User: The target is a phage protein from an unclassified Nostoc.

Target sequence: MKIPNQLEFKGNTIEAHENHKGFEIIVTYYQPDPYDVGSYIYYIRNSSLELVVDSYKDRSYGEESLEKALNYARFTIENHLIEY

Starting nanobody, numbered sequentially: EVQLQASGGGFVQPGGSLRLSCAASGYSVSDFPVGWFRQAPGKEREFVSAIARGSSGRTYYADSVKGRFTISRDNSKNTVYLQMNSLRAEDTATYYCAPYIPGLYPGVRLKKGYWGQGTQVTVSS

Structure prediction before any mutation:
């Protein structure tokens, strides 16, 4: 995968981007209402750049911090996923 | 190693109640989401309920169980519960508790042991 110079993902600025055990983790900051606190949404892609996890898809809110979003994504990869 | 063990199943008449338990080890139920799933013979495994991590503890239910089932958590026992009321024959299934991965796409491979042993719930008239 090529990492862009200015990184957006699903319309939000990428706050973190790392490779972890053959998967790609992307974290964005999601603030749909500028008067509310936003949240961090993590995504996991496999080596073929296919989304395997979109942490926002099944719930209304993301994580409260960048580090928590990264830790949950890493935990998910390490404990639950198999790279194809 | 992450293990979630479902228990508390049994036989019950329609309209009856059961409470299932999910004891976790290697997996903090306060820090990571837990889900309940079920599989009837000859059917695909389906989502039943989930409880989110964190102090909010937001809960989610499949439409077929809303108003009848309640998921809850006891952090001191590292255990998640599923209270099942007004049971119907169509609730008959093996029930599993497992890590809940928000937004997991279909067809993604999961490590062996992700699905623990289930507990049988049989609702018979």
């Amino acid at each position: 995968m090529k990492i862009p110079n200015q990184l957006e993902f699903k319309g939000n600025t990428i706050e973190a981007h790392e490779n972890h055990k053959g998967f790609e983790i992307i974290v964005t900051y999601y603030q749909p209402d500028p008067y509310d606190v936003g949240s961090y949404i993590y995504y996991i892609r496999n080596s073929s750049l296919e989304l395997v996890v979109d942490s926002y898809k099944d719930r209304s809110y993301g994580e409260e911090s960048l580090e928590k979003a990264l830790n949950y994504a890493r935990f998910t990869i390490e404990n639950h996923l198999i790279e194809y | 190693e992450v293990q979630l063990q479902a228990s508390g199943g049994g036989f019950v008449q329609p309209g009856g109640s059961l409470r299932l338990s999910c004891a976790a080890s290697g997996y903090s139920v306060s820090d990571f989401p837990v889900g309940w799933f079920r599989q009837a013979p000859g059917k695909e495994r389906e989502f039943v309920s989930a409880i989110a991590r964190g102090s909010s503890g937001r809960t989610y239910y499949a439409d077929s169980v809303k108003g009848r089932f309640t998921i809850s958590r006891d952090n001191s026992k590292n255990t998640v519960y599923l209270q099942m009321n007004s049971l119907r024959a169509e609730d008959t299934a093996t029930y599993y508790c497992a890590p809940y991965i928000p937004g997991l796409y279909p067809g993604v491979r999961l490590k062996k042991g992700y699905w623990g042993q289930g507990t049988q719930v049989t609702v018979s008239s």

All structures and binding effects here are computed predictions, not measurements.

What do R53V, P99L, G103H and Y105F do together?

Model: They are predicted to diminish binding sharply. Originally, Arg53 in CDR2 forms a salt bridge with target Glu63. In CDR3, Pro99 rests against target His80, while Gly103 and Tyr105 make backbone hydrogen bonds to target Asp54 and Val52, respectively. The variant cannot be placed reliably, and no single mutation can be blamed. The starting design remains the running best.

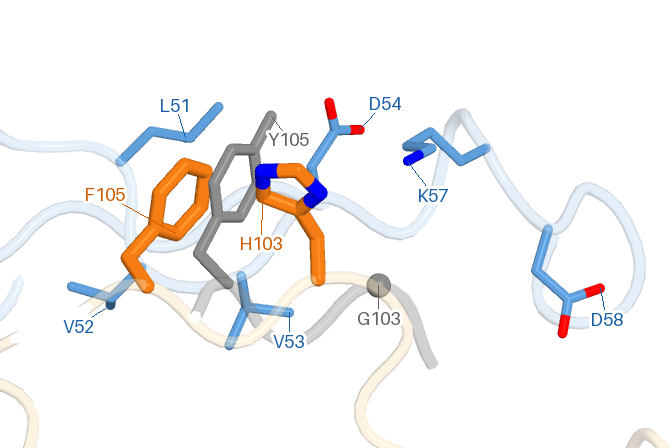
Y105F and G103H by target Leu51 to Asp54, Lys57 and Asp58, with old side chains gray, new ones orange and target residues blue. Each close-up shows one of several predicted models, with close polar atoms joined by dashes; only those that persist from model to model count as bonds in the text.

User: What about P102R in CDR3?

Model: This is a far poorer predicted binder, so it is dropped. Pro102 lies against target Ser55 and Arg59, whereas the variant has no dependable binding position. Adding positive charge near that target arginine may be unfavorable in this sequence.

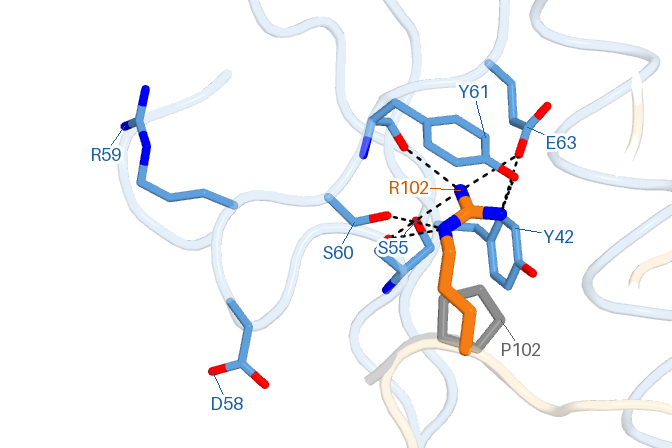
P102R with target Ser55, Arg59, Tyr61 and Glu63.

User: And I101S, V108Y, R109M and L110T, all in CDR3?

Model: The modelled interaction gets much weaker, and none is kept. Ile101 normally nestles against target Val53, Thr76 and His80. Val108 meets target Val52, Arg109 pairs its backbone with target Ile82, and Leu110 grazes His80 to Ile82. Replacing Ile101 and Leu110 with small polar residues could cost hydrophobic contact, but the variant's placement is too uncertain to tell.

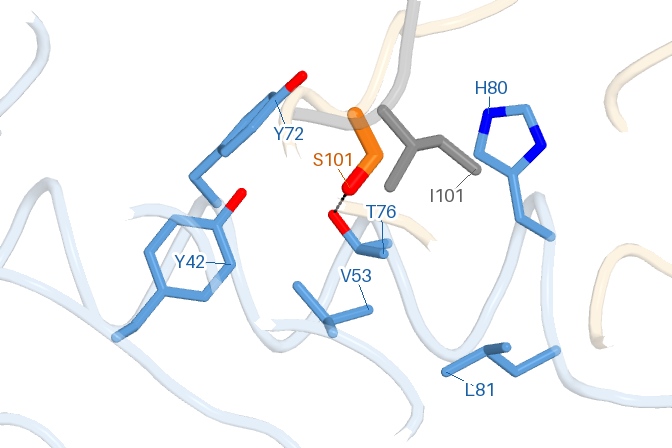
I101S with target Val53, Thr76, His80 and Leu81.

User: How does P33D in CDR1 fare?

Model: It is predicted to boost binding and becomes the running best. Pro33 has no lasting contact with the target, while Asp33 just reaches target Arg59. Binder Phe32 loses its contact with target Tyr72, and Pro102 its contact with target Ser55. The contacts do little to explain the gain, though a negative charge near Arg59 plausibly helps.

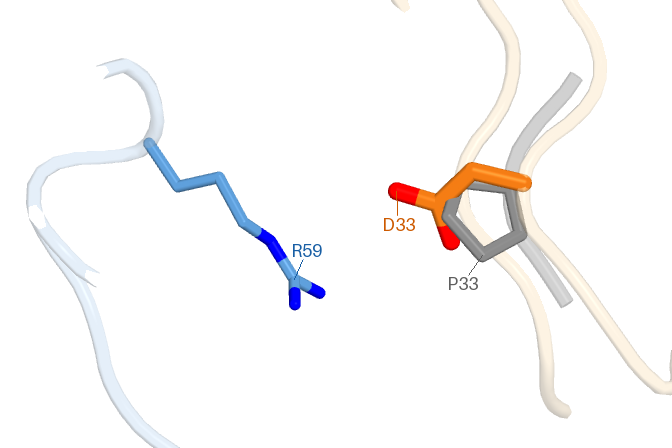
P33D with target Arg59.

User: With Asp33 in place, what does nearby D31T do?

Model: Predicted binding is essentially unchanged, and Asp31 stays. The aspartate only brushes target Tyr72 and Phe75, and threonine brushes Tyr72, so little seems to be at stake.

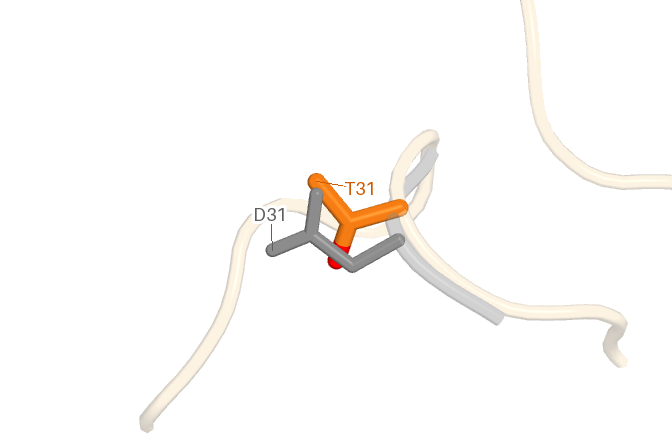
D31T, with no target residue close enough to draw.

User: What happens with K111R in CDR3?

Model: The modelled interaction holds about level, so lysine is retained. Lys111 hydrogen-bonds to the backbone of target Glu78, at the end of a helix, and arginine bonds to that of Asn79 instead. Both keep a backbone pairing with target His80 and lie against Ile82. Either long, positive side chain appears to suit this spot.

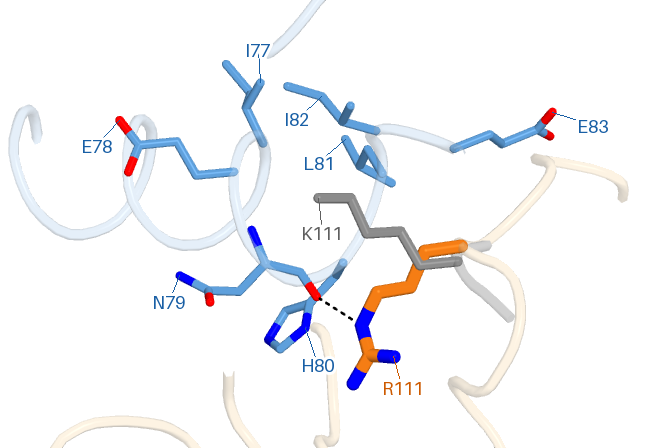
K111R with target Ile77 to Glu83.

User: What about Y27I, D33Q, R53M and V108W together?

Model: The result is a much poorer predicted binder and is set aside. In the running best, Tyr27 in CDR1 touches target Phe75 and hydrogen-bonds to Asn79. The mutations remove that tyrosine, the Asp33 charge and Arg53's salt bridge, and put a bulky ring where Val108 meets target Val52. No credible complex emerges, and their effects cannot be separated.

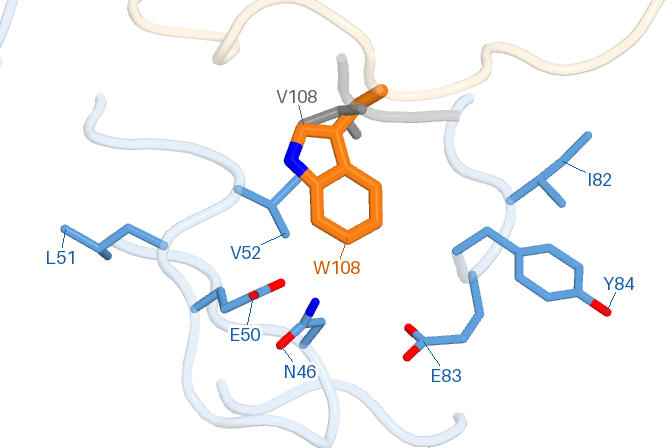
V108W with target Leu51, Val52, Ile82 and Tyr84.

User: And R53F alone?

Model: It is predicted to diminish binding, so Arg53 stays. Phenylalanine preserves the contact with target Tyr72 and removes a positive charge close to target Arg59, which now forms a salt bridge with binder Asp33. However, the bridge to target Glu63 disappears, as does binder Val2's contact with target Asn79. Losing a polar partner for Glu63 probably outweighs the gains.

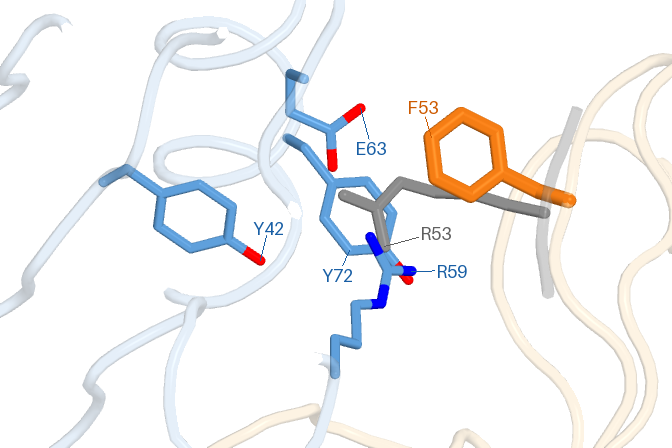
R53F with target Arg59, Glu63 and Tyr72.

User: How does R109F compare?

Model: The modelled interaction gets weaker, and the mutation is not kept. Phe109 retains arginine's backbone hydrogen bond to target Ile82 and also leans against that residue. Binder Phe32 and Asp33 gain contacts with target Tyr72, and Asp33 bridges to Arg59, but binder Tyr105 loses touch with target Val53 and Asp54. The cost may lie in unsettling that part of CDR3.

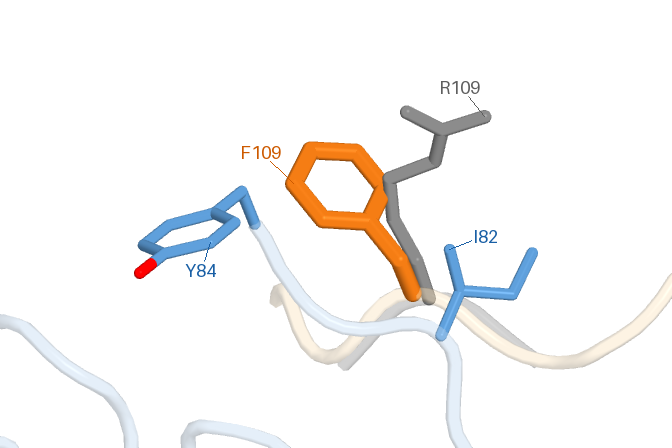
R109F with target Ile82 and Tyr84.

User: What does P102R do on the design carrying Asp33?

Model: Here it is predicted to boost binding, giving a new running best. Where proline only touches target Arg59, arginine forms a salt bridge with Glu63 and hydrogen-bonds to Ser55, Ser60 and Tyr61. Binder Phe32 and Asp33 gain contacts with target Tyr72, and binder Arg53 no longer sits close to Arg59. Hydrogen bonds from binder Tyr60 to target Tyr61 and from Gly103 to target Asp58 are lost.

Only Asp33 distinguishes this from the earlier P102R variant. Its negative charge may make another arginine tolerable near target Arg59.

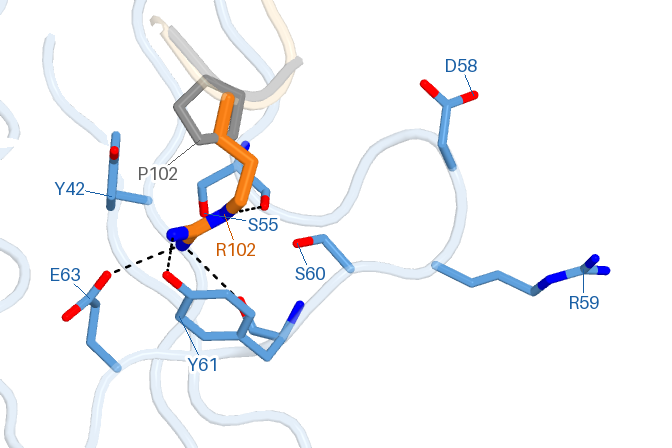
P102R with target Ser55, Arg59, Ser60, Tyr61 and Glu63.

User: With Asp33 and Arg102 carried forward, what about R53Y?

Model: It is about as good a predicted binder, so the running best stands. Tyrosine trades the salt bridge with target Glu63 for a hydrogen bond and still lies against Tyr72. Binder Tyr27 also gains a hydrogen bond to target Asn79. The hydroxyl may explain why tyrosine is tolerated where phenylalanine is not, although Arg102 now partners Glu63 too.

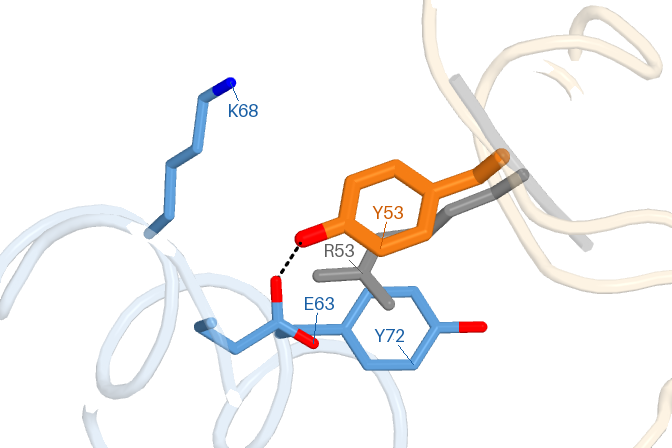
R53Y with target Glu63, Lys68 and Tyr72.

User: And D31S?

Model: Predicted binding hardly moves, and the mutation is left out. Aspartate and serine both just skim target Tyr72. As with threonine, this edge position seems indifferent to which small polar residue it holds.

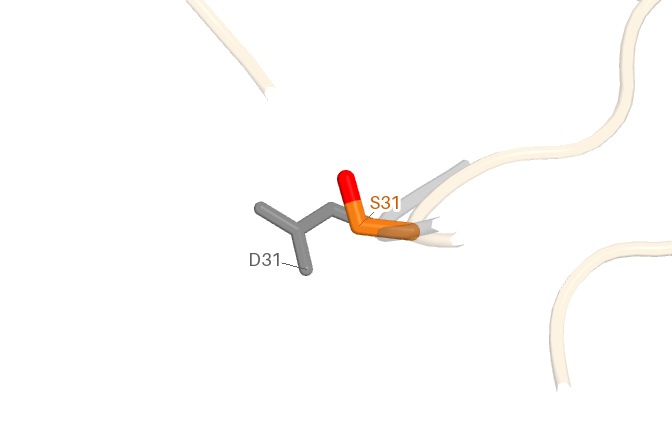
D31S, with no target residue near enough to draw.

User: What does A52G in CDR2 do?

Model: The modelled interaction stays much the same, as does the running best. Ala52 touches target Tyr61, while glycine makes no persistent contact, suggesting that the methyl group contributes little.

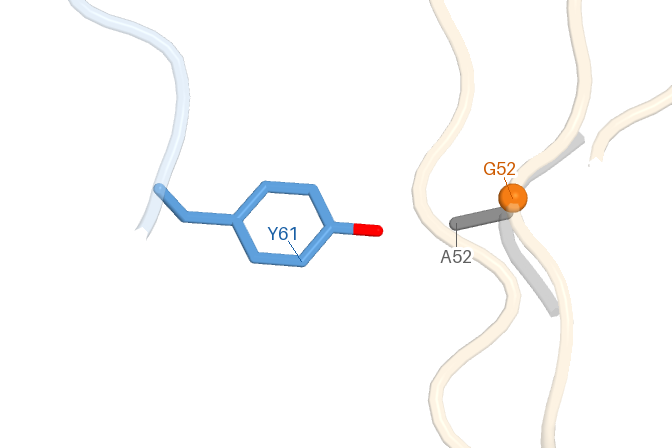
A52G with target Tyr61.

User: How about I101V?

Model: That makes a poorer predicted binder, so Ile101 stays. Valine keeps isoleucine's contacts with target Thr76 and His80 and adds Val53, while binder Tyr27 gains a hydrogen bond to target Asn79. These contacts do not explain the loss. Perhaps the shorter side chain fills the space less well.

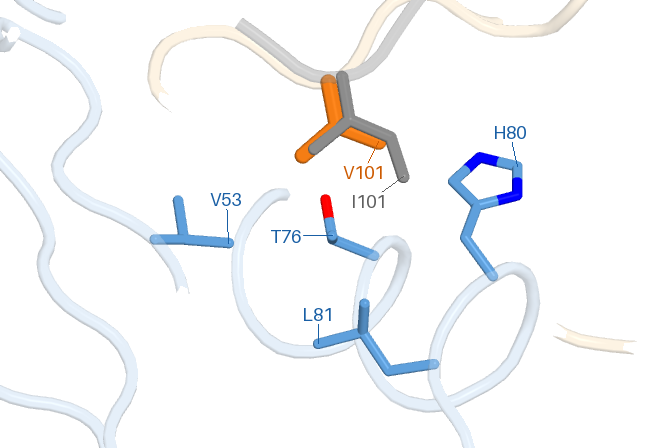
I101V with target Val53, Thr76, His80 and Leu81.

User: What happens when A52G, R53Y, R58K and Y100W are combined?

Model: Together they are predicted to boost binding, and all are carried into the new running best. Tyr53 again hydrogen-bonds to target Glu63 and lies against Tyr72. Gly52 has only a faint contact with target Tyr61, and Lys58 in CDR2 gives up arginine's marginal one. In CDR3, Tyr100 grazes target Tyr72, whereas Trp100 grazes Ser60. The binder's framework Tyr60 now rests against target Ser60 and hydrogen-bonds to its backbone.

A52G and R53Y are each neutral alone, and the other mutations are not tested singly, so the credit belongs to the combination.

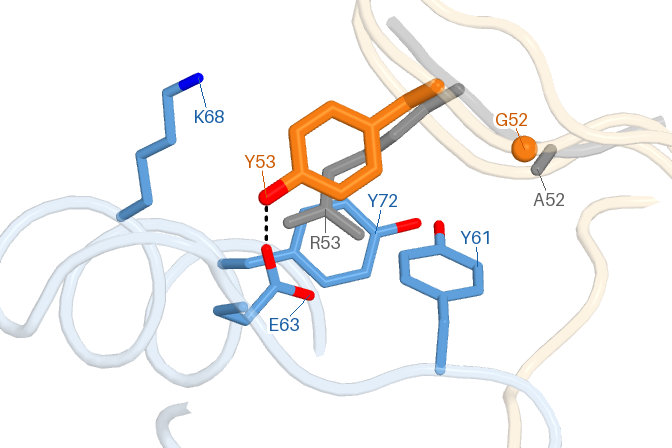
R53Y and A52G with target Tyr61, Glu63, Lys68 and Tyr72.

User: And I101V on this background?

Model: The modelled interaction gets far weaker, so isoleucine is kept. Here Ile101 touches target His80, while valine also meets Val53 and Thr76, and binder Tyr27 regains its bond to target Asn79. But hydrogen bonds from binder Asp33 to target Tyr61 and from binder Tyr60 to target Ser60 disappear, along with Val2's contact with target Phe75. The smaller residue may subtly shift how the nanobody sits.

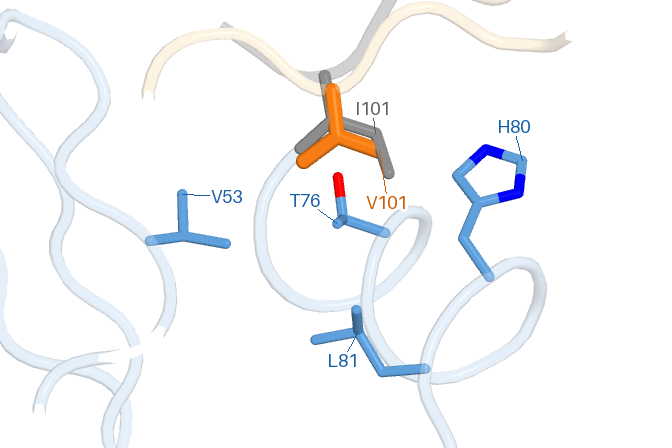
I101V with target Val53, Thr76, His80 and Leu81.

User: What about L110S?

Model: It is predicted to diminish binding greatly and is not adopted. Leu110 only lightly touches target His80, Leu81 and Ile82, and serine settles against His80. Binder Val2 and Pro99 gain contacts with target Asn79 and Phe75, respectively, but Asp33 loses its bond to target Tyr61 and binder Tyr60 parts from target Ser60. These distant changes suggest that leucine supports the shape of CDR3.

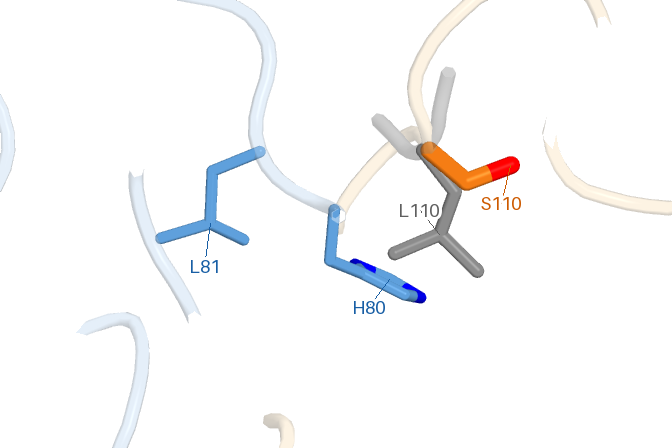
L110S with target His80 and Leu81.

User: Which design is best overall, and what does this target want from a binder?

Model: The design with P33D, A52G, R53Y, R58K, Y100W and P102R is a far better predicted binder than the start, with a confidently modelled interface.

Its sequence is: EVQLQASGGGFVQPGGSLRLSCAASGYSVSDFDVGWFRQAPGKEREFVSAIGYGSSGKTYYADSVKGRFTISRDNSKNTVYLQMNSLRAEDTATYYCAPWIRGLYPGVRLKKGYWGQGTQVTVSS

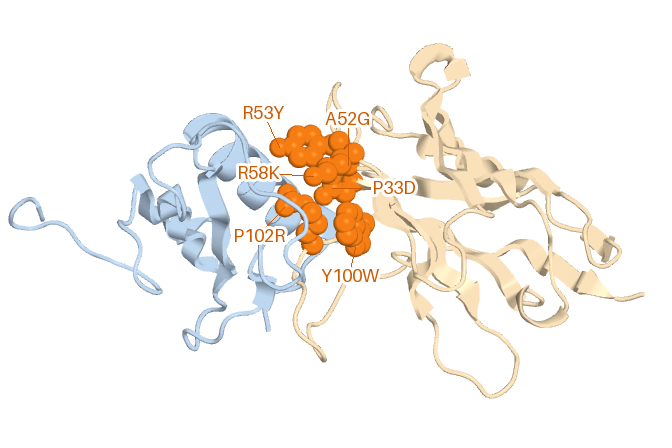
The whole final complex, with the target pale blue, the binder pale orange and side chains that differ from the start as orange spheres.

The predictions favor a CDR3 held by backbone hydrogen bonds: Gly103 and Tyr105 to target Asp54 and Val52, and Arg109 and Lys111 to target Ile82 and His80. Binder Tyr105 also covers the target's Leu51 to Asp54, while Tyr27 and Phe32 supply aromatic contacts to the helix bearing Tyr72 and Phe75. These last residues are never varied alone, so their role is inferred from contacts.

Around target Arg59 to Glu63, the predictions favor polar partners: an acidic residue at binder position 33, arginine at 102 once that acid is present, and arginine or tyrosine at 53 to reach both Glu63 and Tyr72. Near target His80, they favor the full-sized hydrophobic side chains of binder Ile101 and Leu110. Position 31 tolerates small polar residues, and 111 takes lysine or arginine.

They argue against shrinking residue 101, serine at 110, phenylalanine at 53 or 109, and Arg102 without Asp33.